Designing a minibinder for a Streptomyces antitoxin

A leucine stands out on one helix of this target, a greasy side chain among charged neighbours, with a beta strand running alongside. The protein is a prevent-host-death family antitoxin from a Streptomyces type II toxin-antitoxin system, and its partner here is a 71-residue minibinder. All structures and outcomes below are computed predictions, untested by experiment.

Target sequence: MESEYGIEAARAKLGEIADHTRDTGQVVRLTRHGRTVAVVGPANAVKPGGGVEATLYFPHTERLCVLPALPRTGEQLVWVLDNDDADEGTWDVTEVQWHLSEATGATVGVSLEPADERTKELMDRQEAERIAAARDRANAEE

Starting binder: SMELLDEIKDGNKIFQLYEYEDFNGDEYFIIYAFENGKLKVYIEAPNSPDGVTLEEIKELFLILVKYFINQ

The two are predicted to dock like this:
């Protein structure tokens, strides 16, 4: 397995390249005319700046995830969780917090607010449904 | 900033295509492949005349997805 492939040749072998990089930890460069135009790598080779574990703090809920890079205040996320359960929308990053602990190492929190009216409407609808479901459970337990 | 351009889910496998702008204003495409909620492999490419086009990265995305779904 080579450390680089021409990008056209790599199309025929992309799956094998991905398997190899996962198995070995070795990053593979894809080239065009002798220049690197893409990189294929395993999770552990995404450092620094790639594959960042974070907690996303939405106004009414939170979610653990892996992001391609640590977001910064003022950036936006277009978030899609799961086709069945996604809070699909565009979200402004309002705060990034680092929490350092000897027990857990470094953890990152990312505070989010809806970036547009559509996202706010989706969020408000989901929260209303959550509240209604909680009331239904409470009434059933009485 | 970053934007999710496409996502494909198949059971325990999730594949994502992002466009990302770093703090220097440089733009990249990023592909992630997850299995059981854990990142397994990535592809990163500059979005520039000297890198790859949106059409090219979408082709790589689908090739990767098809390979791992068919395992």

That leucine is the target's Leu14, covered by the binder's Ile43, Leu60, Ile63 and Leu64. The binder's fourth strand pairs with the target's strand at Val39 and Gly41, while its helix lies against the target's helix. Every substitution is made in the binder, on the best design so far, which we call the template.

What do M2F, L4I and D50F do together? Met2 and Leu4, in the first strand, have no lasting target contact, while loop residue Asp50 forms a salt bridge with target Arg35. The prediction is essentially unchanged, and the template stays. Phe2 reaches target Leu67, Pro68 and Leu77, Ile4 meets target Trp79, and Phe50 trades the salt bridge for a backbone hydrogen bond. Extra contacts need not add up to an advantage.

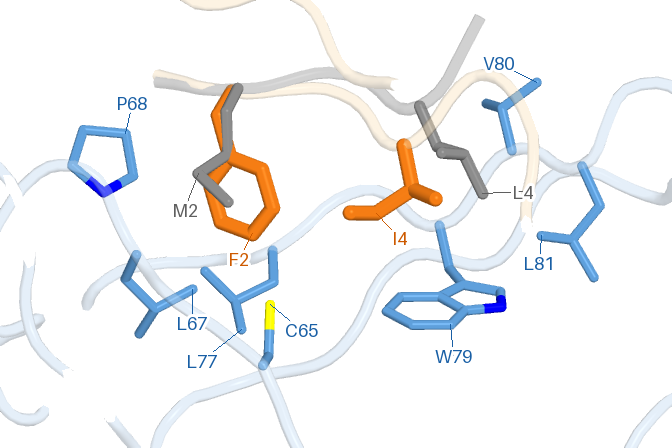
M2F and L4I near target Leu67, Pro68, Leu77 and Trp79, with old side chains gray, new ones orange and target residues blue. Each close-up shows one of several predicted models, with close polar atoms joined by dashes; the text follows the consensus of the predictions, so the two can differ.

What about F23D, at a loop position with no steady hold on the target? There is neither a predicted gain nor a loss. The aspartate finds no partner either, which probably explains the indifference, although contacts appear elsewhere.

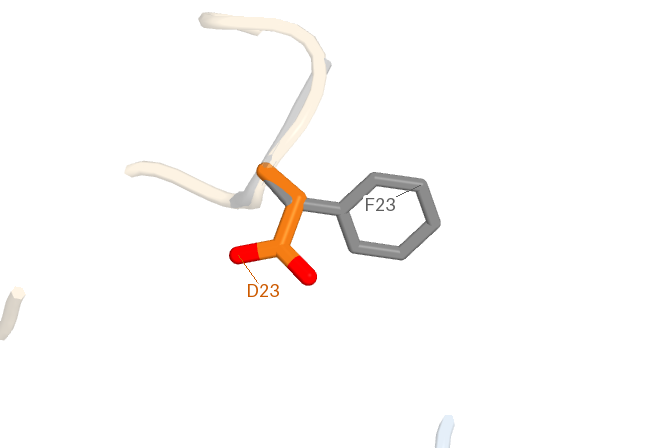
F23D, with the old binder laid onto the new pose and no target residue close enough to draw.

Does E7D matter? Glu7, in the first strand, makes no consistent contact with the target. This mutant comes out level with the template. The shorter acid only grazes target Arg63, apparently too lightly to count.

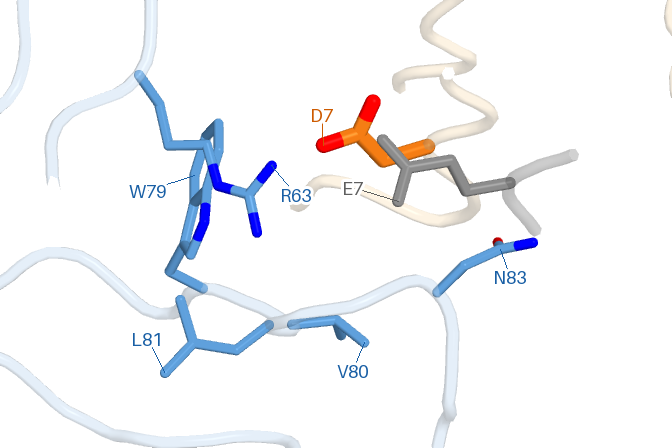
E7D near target Arg63 and Trp79.

How do Y32F, E44R and E56N fare? Tyr32 in the third strand has no regular partner, Glu44 in the fourth pairs its backbone with target Val39, and Glu56 in the helix forms a salt bridge with target Arg32, close to target Glu8. The result is a large predicted loss. The binder shifts, bringing Phe32 to target Trp98 and Arg44 to target Leu100, while Asn56 hardly reaches Arg32. The missing salt bridge may contribute, but no substitution is isolated.

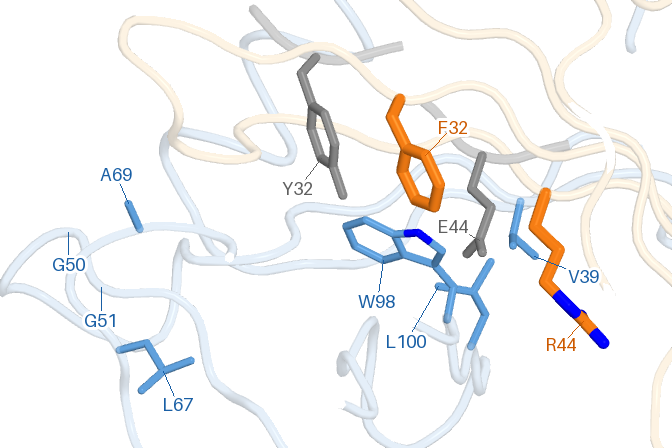
E44R and Y32F with target Val39, Trp98 and Leu100.

What happens with E21D, E44D and E56Q? Glu21, in the second strand, lacks a stable contact, while Glu44 and Glu56 hold target Val39 and Arg32 as before. A predicted loss follows. Asp44 keeps the backbone pairing and touches target Pro48, Gln56 offers Arg32 a hydrogen bond without a charge, and binder Val52 leaves target Val37. Neutralizing position 56 is again a suspect.

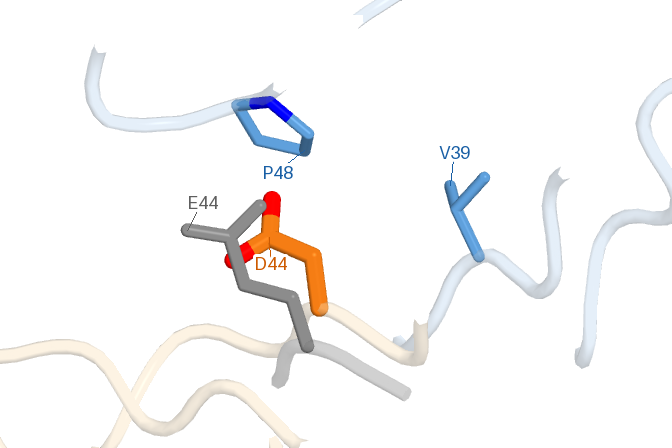
E44D beside target Val39 and Pro48.

And if E44D comes with E35D and Y42F? Glu35 in the third strand has no steady partner. Tyr42, near Glu44 in the pairing strand, bonds to the backbone of target Gly41 and rests against target Pro42. The prediction holds level. The pose moves, but both backbone pairings survive, and Phe42 also reaches target Ala45 and Val46. Since Asp44 is tolerated here, E56Q looks the likelier cause of the previous loss.

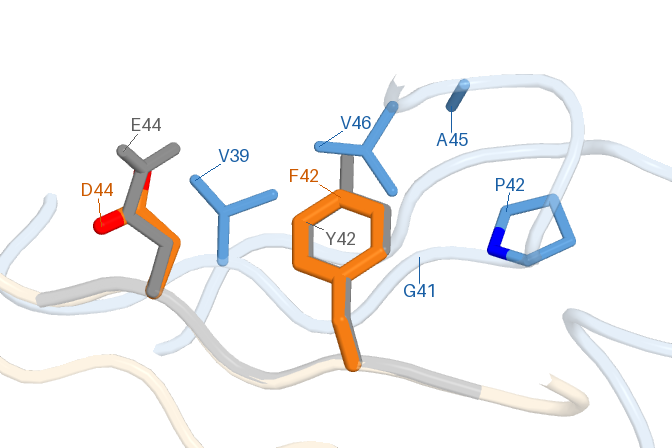
Y42F and E44D near target Val39, Gly41 and Pro42, with the old binder laid onto the new pose.

What does P46K change? Pro46 lies late in the fourth strand and only brushes target Val37. It brings a predicted gain, and this mutant becomes the template. Lys46 pairs backbone to backbone with Val37, leans against it and hydrogen-bonds to the backbone of target Thr36. Proline has no amide hydrogen to donate, so replacing it plausibly extends the strand pairing, which may matter more than the added charge.

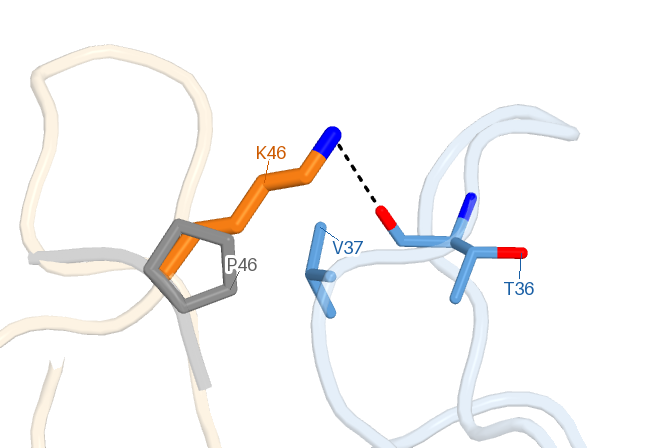
P46K beside target Thr36 and Val37, with the old binder laid onto the new pose.

How does the new template respond to E44V, L60Y and I63W? Glu44 now touches target Pro48 as well as Val39, and helix residues Leu60 and Ile63 both sit against target Arg11 and Leu14. The predicted loss is large. In a shifted pose, Val44 loses Pro48, Tyr60 adds target Ile7, and Trp63 leaves Leu14, merely skimming target Arg11 and Ala12. The helix face may lack room for both rings, though the valine could share the blame.

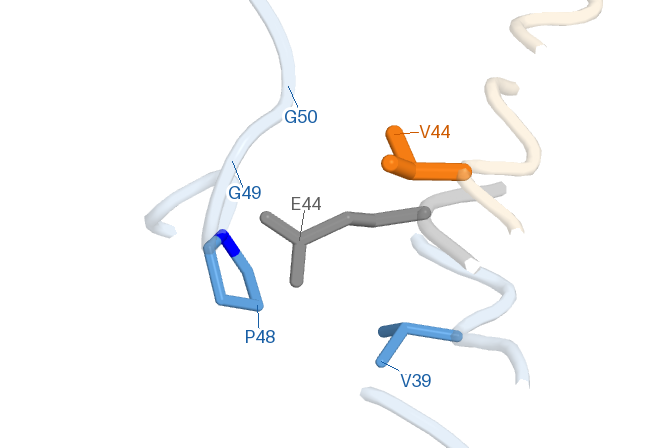
E44V near target Val39 and Pro48.

What comes of L4R with Y42F? Leu4 has no settled contact, while Tyr42 in this template touches target Gly41, Pro42, Lys47 and Pro48 and hydrogen-bonds to the backbone of target Val46. No real change is predicted. Arg4 stays unengaged, and Phe42 keeps the Gly41 pairing in an altered pose but drops the Val46 bond, suggesting that the hydroxyl is dispensable.

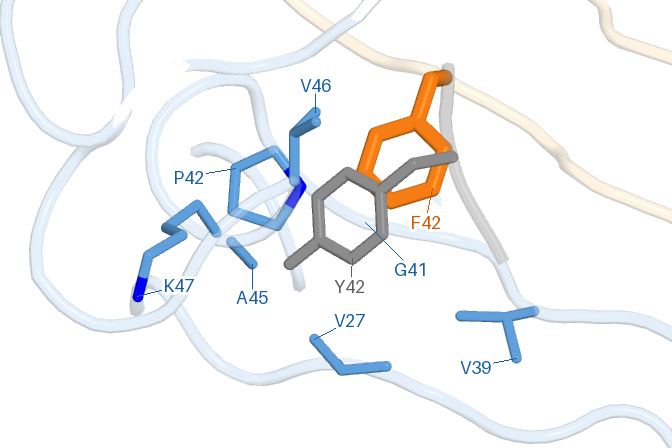
Y42F among target Gly41, Pro42, Ala45 and Val46.

Do E3S and G51Y make a difference? Glu3 in the first strand has no persistent contact, and loop residue Gly51 bonds through its backbone to target Arg32. The mutant is on a par with the template. Ser3 remains idle, while Tyr51 keeps the bond and lies against target Arg35 and Val37. There seems to be room for a ring, but little reward.

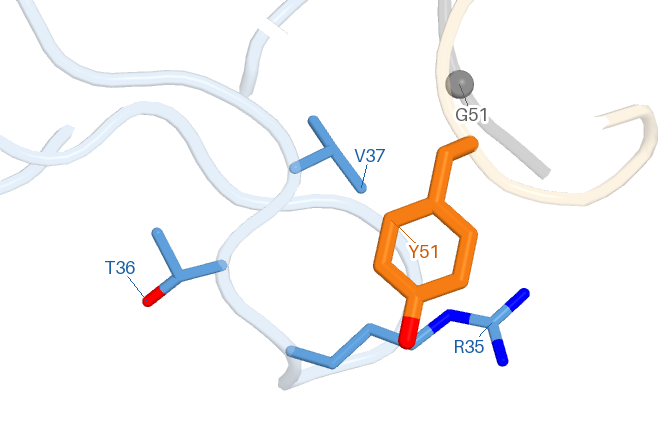
G51Y beside target Arg35, Thr36 and Val37.

What about E3P with Y42R? Glu3 is unengaged, whereas the Tyr42 ring lies along target Pro42, Lys47 and Pro48. This pair gives a predicted loss. Pro3 contacts nothing steadily, and the binder moves. Arg42 keeps the Gly41 pairing and forms a salt bridge with target Glu53, but gives up the ring's packing and approaches the positive Lys47. That exchange may be unfavorable, or the proline may disturb the binder's first strand.

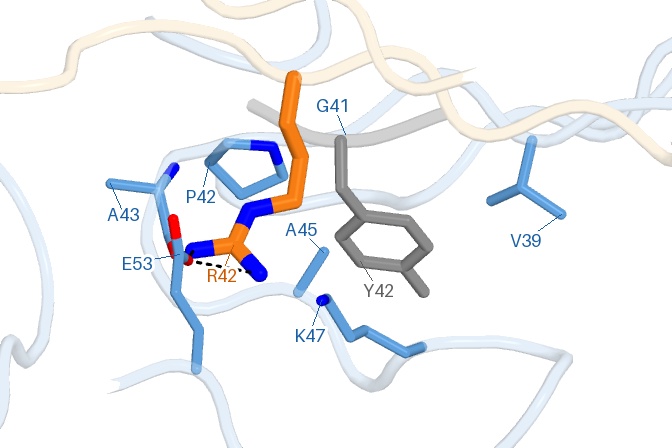
Y42R with target Gly41, Ala43, Lys47 and Glu53.

Where do K40A and F68L lead? Lys40, in the fourth strand, has a backbone bond with target Ala43, and Phe68 in the helix rests on target Ala18. They produce a predicted gain, and both enter the template. Ala40 settles against target Arg22, while Leu68 only lightly meets target Asp19 and Arg22. Removing a positive charge near an arginine could help, but some helix contacts are lost and neither substitution can be credited alone.

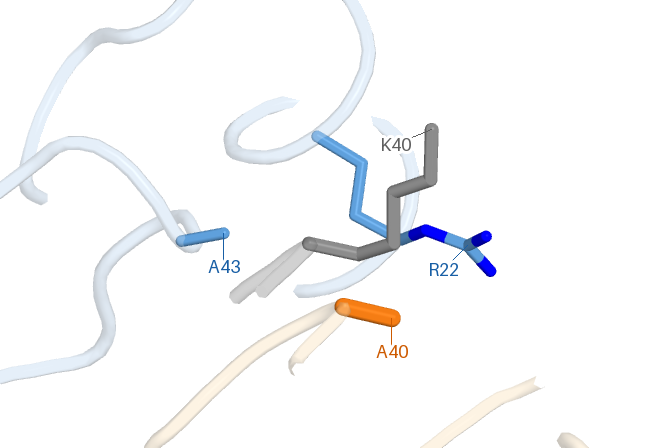
K40A near target Arg22 and Ala43.

What does E44W do by itself? Glu44 still pairs with target Val39 and touches target Pro48. The prediction hardly moves, so the glutamate stays. Trp44 makes the same contacts, and its larger surface apparently goes unused in this pose.

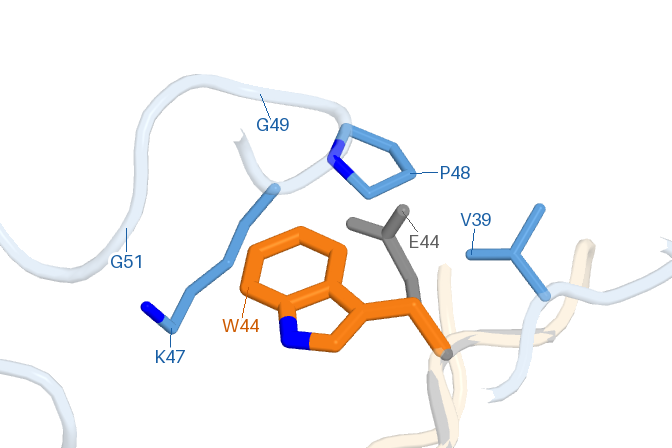
E44W near target Val39, Lys47 and Pro48, with the old binder laid onto the new pose.

How about the neighbouring substitutions E44Q and A45L? Glu44 meets target Val39 and Pro48, and binder Ala45 sits against target Ala38. The outcome is a large predicted loss. Both new residues keep the old partners, so the contacts do not explain it. Leucine may be too bulky between the paired strands, but that is a guess.

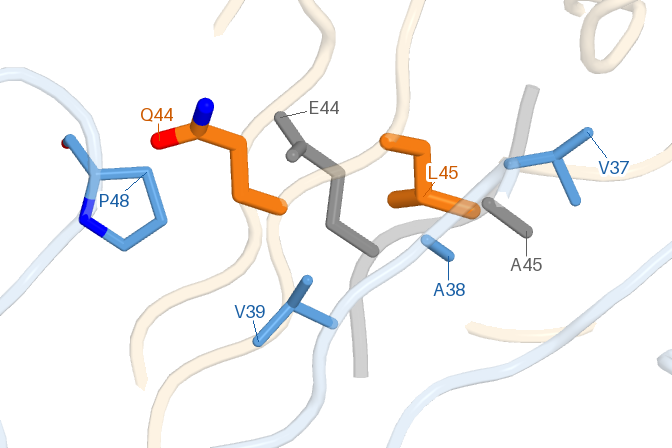
E44Q and A45L along target Val37, Ala38, Val39 and Pro48.

What follows from Y42F, E44F and K46R? The old residues pair their backbones with target Gly41, Val39 and Val37, respectively. This mutant suffers a large predicted loss. All those pairings vanish as the binder repositions: Phe42 moves to target Ala18 and Val40, Phe44 to target Ile7 and Ala38, and Arg46 has no lasting partner. Binder Ile43 also leaves target Leu14. The broken strand pairing is the likely cause, whichever substitution triggers it.

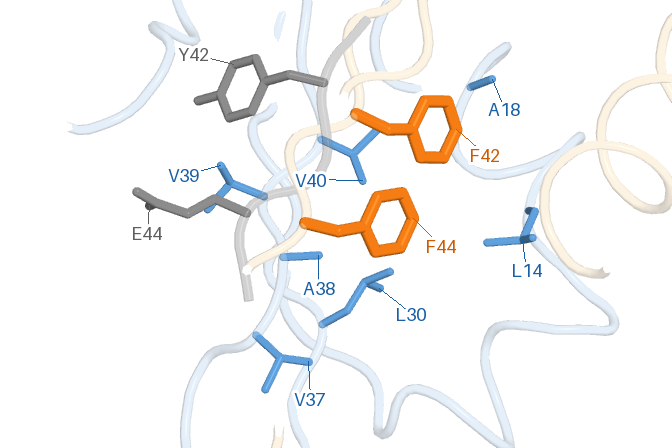
Y42F and E44F with target Ala18, Ala38 and Val40.

What do A40Q, Y42V and E44W do in combination? Ala40 touches target Arg22, Tyr42 lies against target Gly41, Pro42 and Lys47, and Glu44 meets target Val39 and Pro48. A predicted gain makes this the template. The pose adjusts with the strand pairing intact. Gln40 stays on Arg22, Val42 touches target Ala43, and Trp44 spreads over target Val39, Val46, Lys47 and Pro48, hydrogen-bonding to the backbone of target Ala45. Binder Asp22 also gains a salt bridge with Lys47. Since E44W alone was neutral, the smaller residue at 42 may free space for the indole.

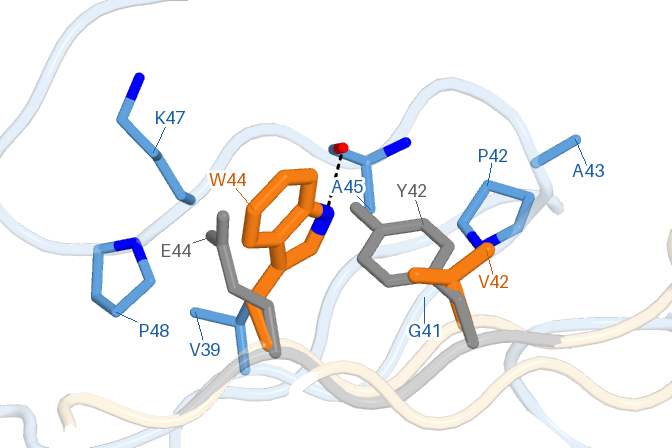
Y42V and E44W with target Val39, Ala43, Lys47 and Pro48, the old binder laid onto the new pose.

Does L60F alter the picture? Leu60, in the helix, sits against target Arg11 and Leu14. The prediction is about the same, and leucine is retained. Phe60 keeps both partners and adds target Ile7, so a ring seems to fit without offering an advantage.

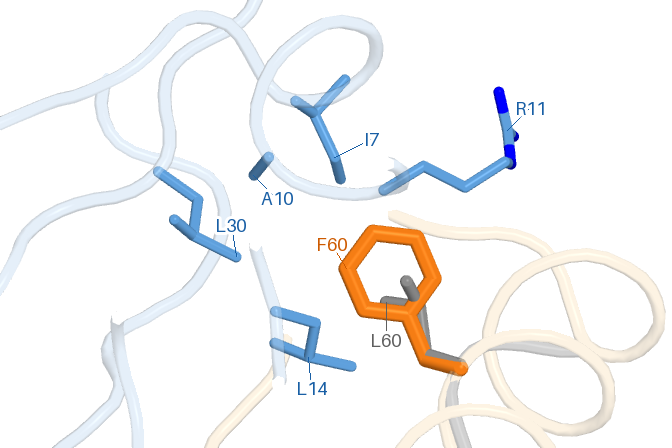
L60F near target Ile7, Arg11 and Leu14, with the old binder laid onto the new pose.

The best design overall carries K40Q, Y42V, E44W, P46K and F68L. It represents a large predicted gain over the start, and its interface is modelled with confidence.

Final binder: SMELLDEIKDGNKIFQLYEYEDFNGDEYFIIYAFENGKLQVVIWAKNSPDGVTLEEIKELFLILVKYLINQ

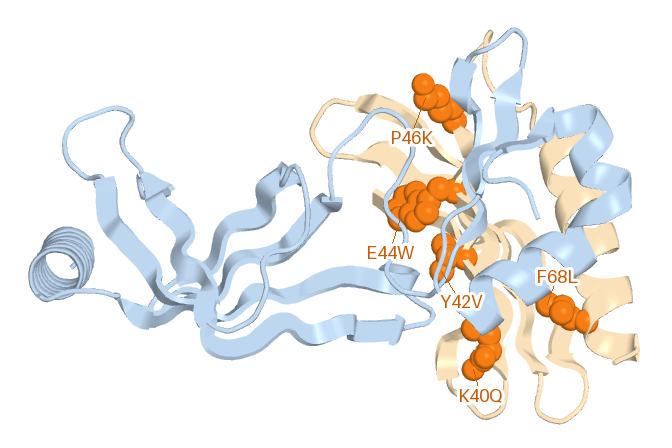
The final complex, with the target pale blue, the binder pale orange and side chains that differ from the start as orange spheres.

Above all, the predictions favor a binder strand whose positions 42, 44 and 46 pair with target Gly41, Val39 and Val37. Position 46 prefers lysine to proline, probably for its free backbone amide. Tryptophan at 44 pays off in company with valine at 42 and glutamine at 40, and both gains involving position 40 put an uncharged residue beside target Arg22.

Around that strand, the favored design keeps hydrophobic Ile43, Leu60 and Ile63 over target Leu14. Its acidic Asp50, Glu56 and Glu59 face target Arg35, Arg32 and Arg11, while its Tyr67 and Gln71 hydrogen-bond to target Asp19. The predictions caution against neutralizing position 56, adding bulk at 45 or 63, or putting arginine at 42, though each warning comes from combined substitutions. Changes at the fringe do little, and a combination that undoes the strand pairing is one to avoid.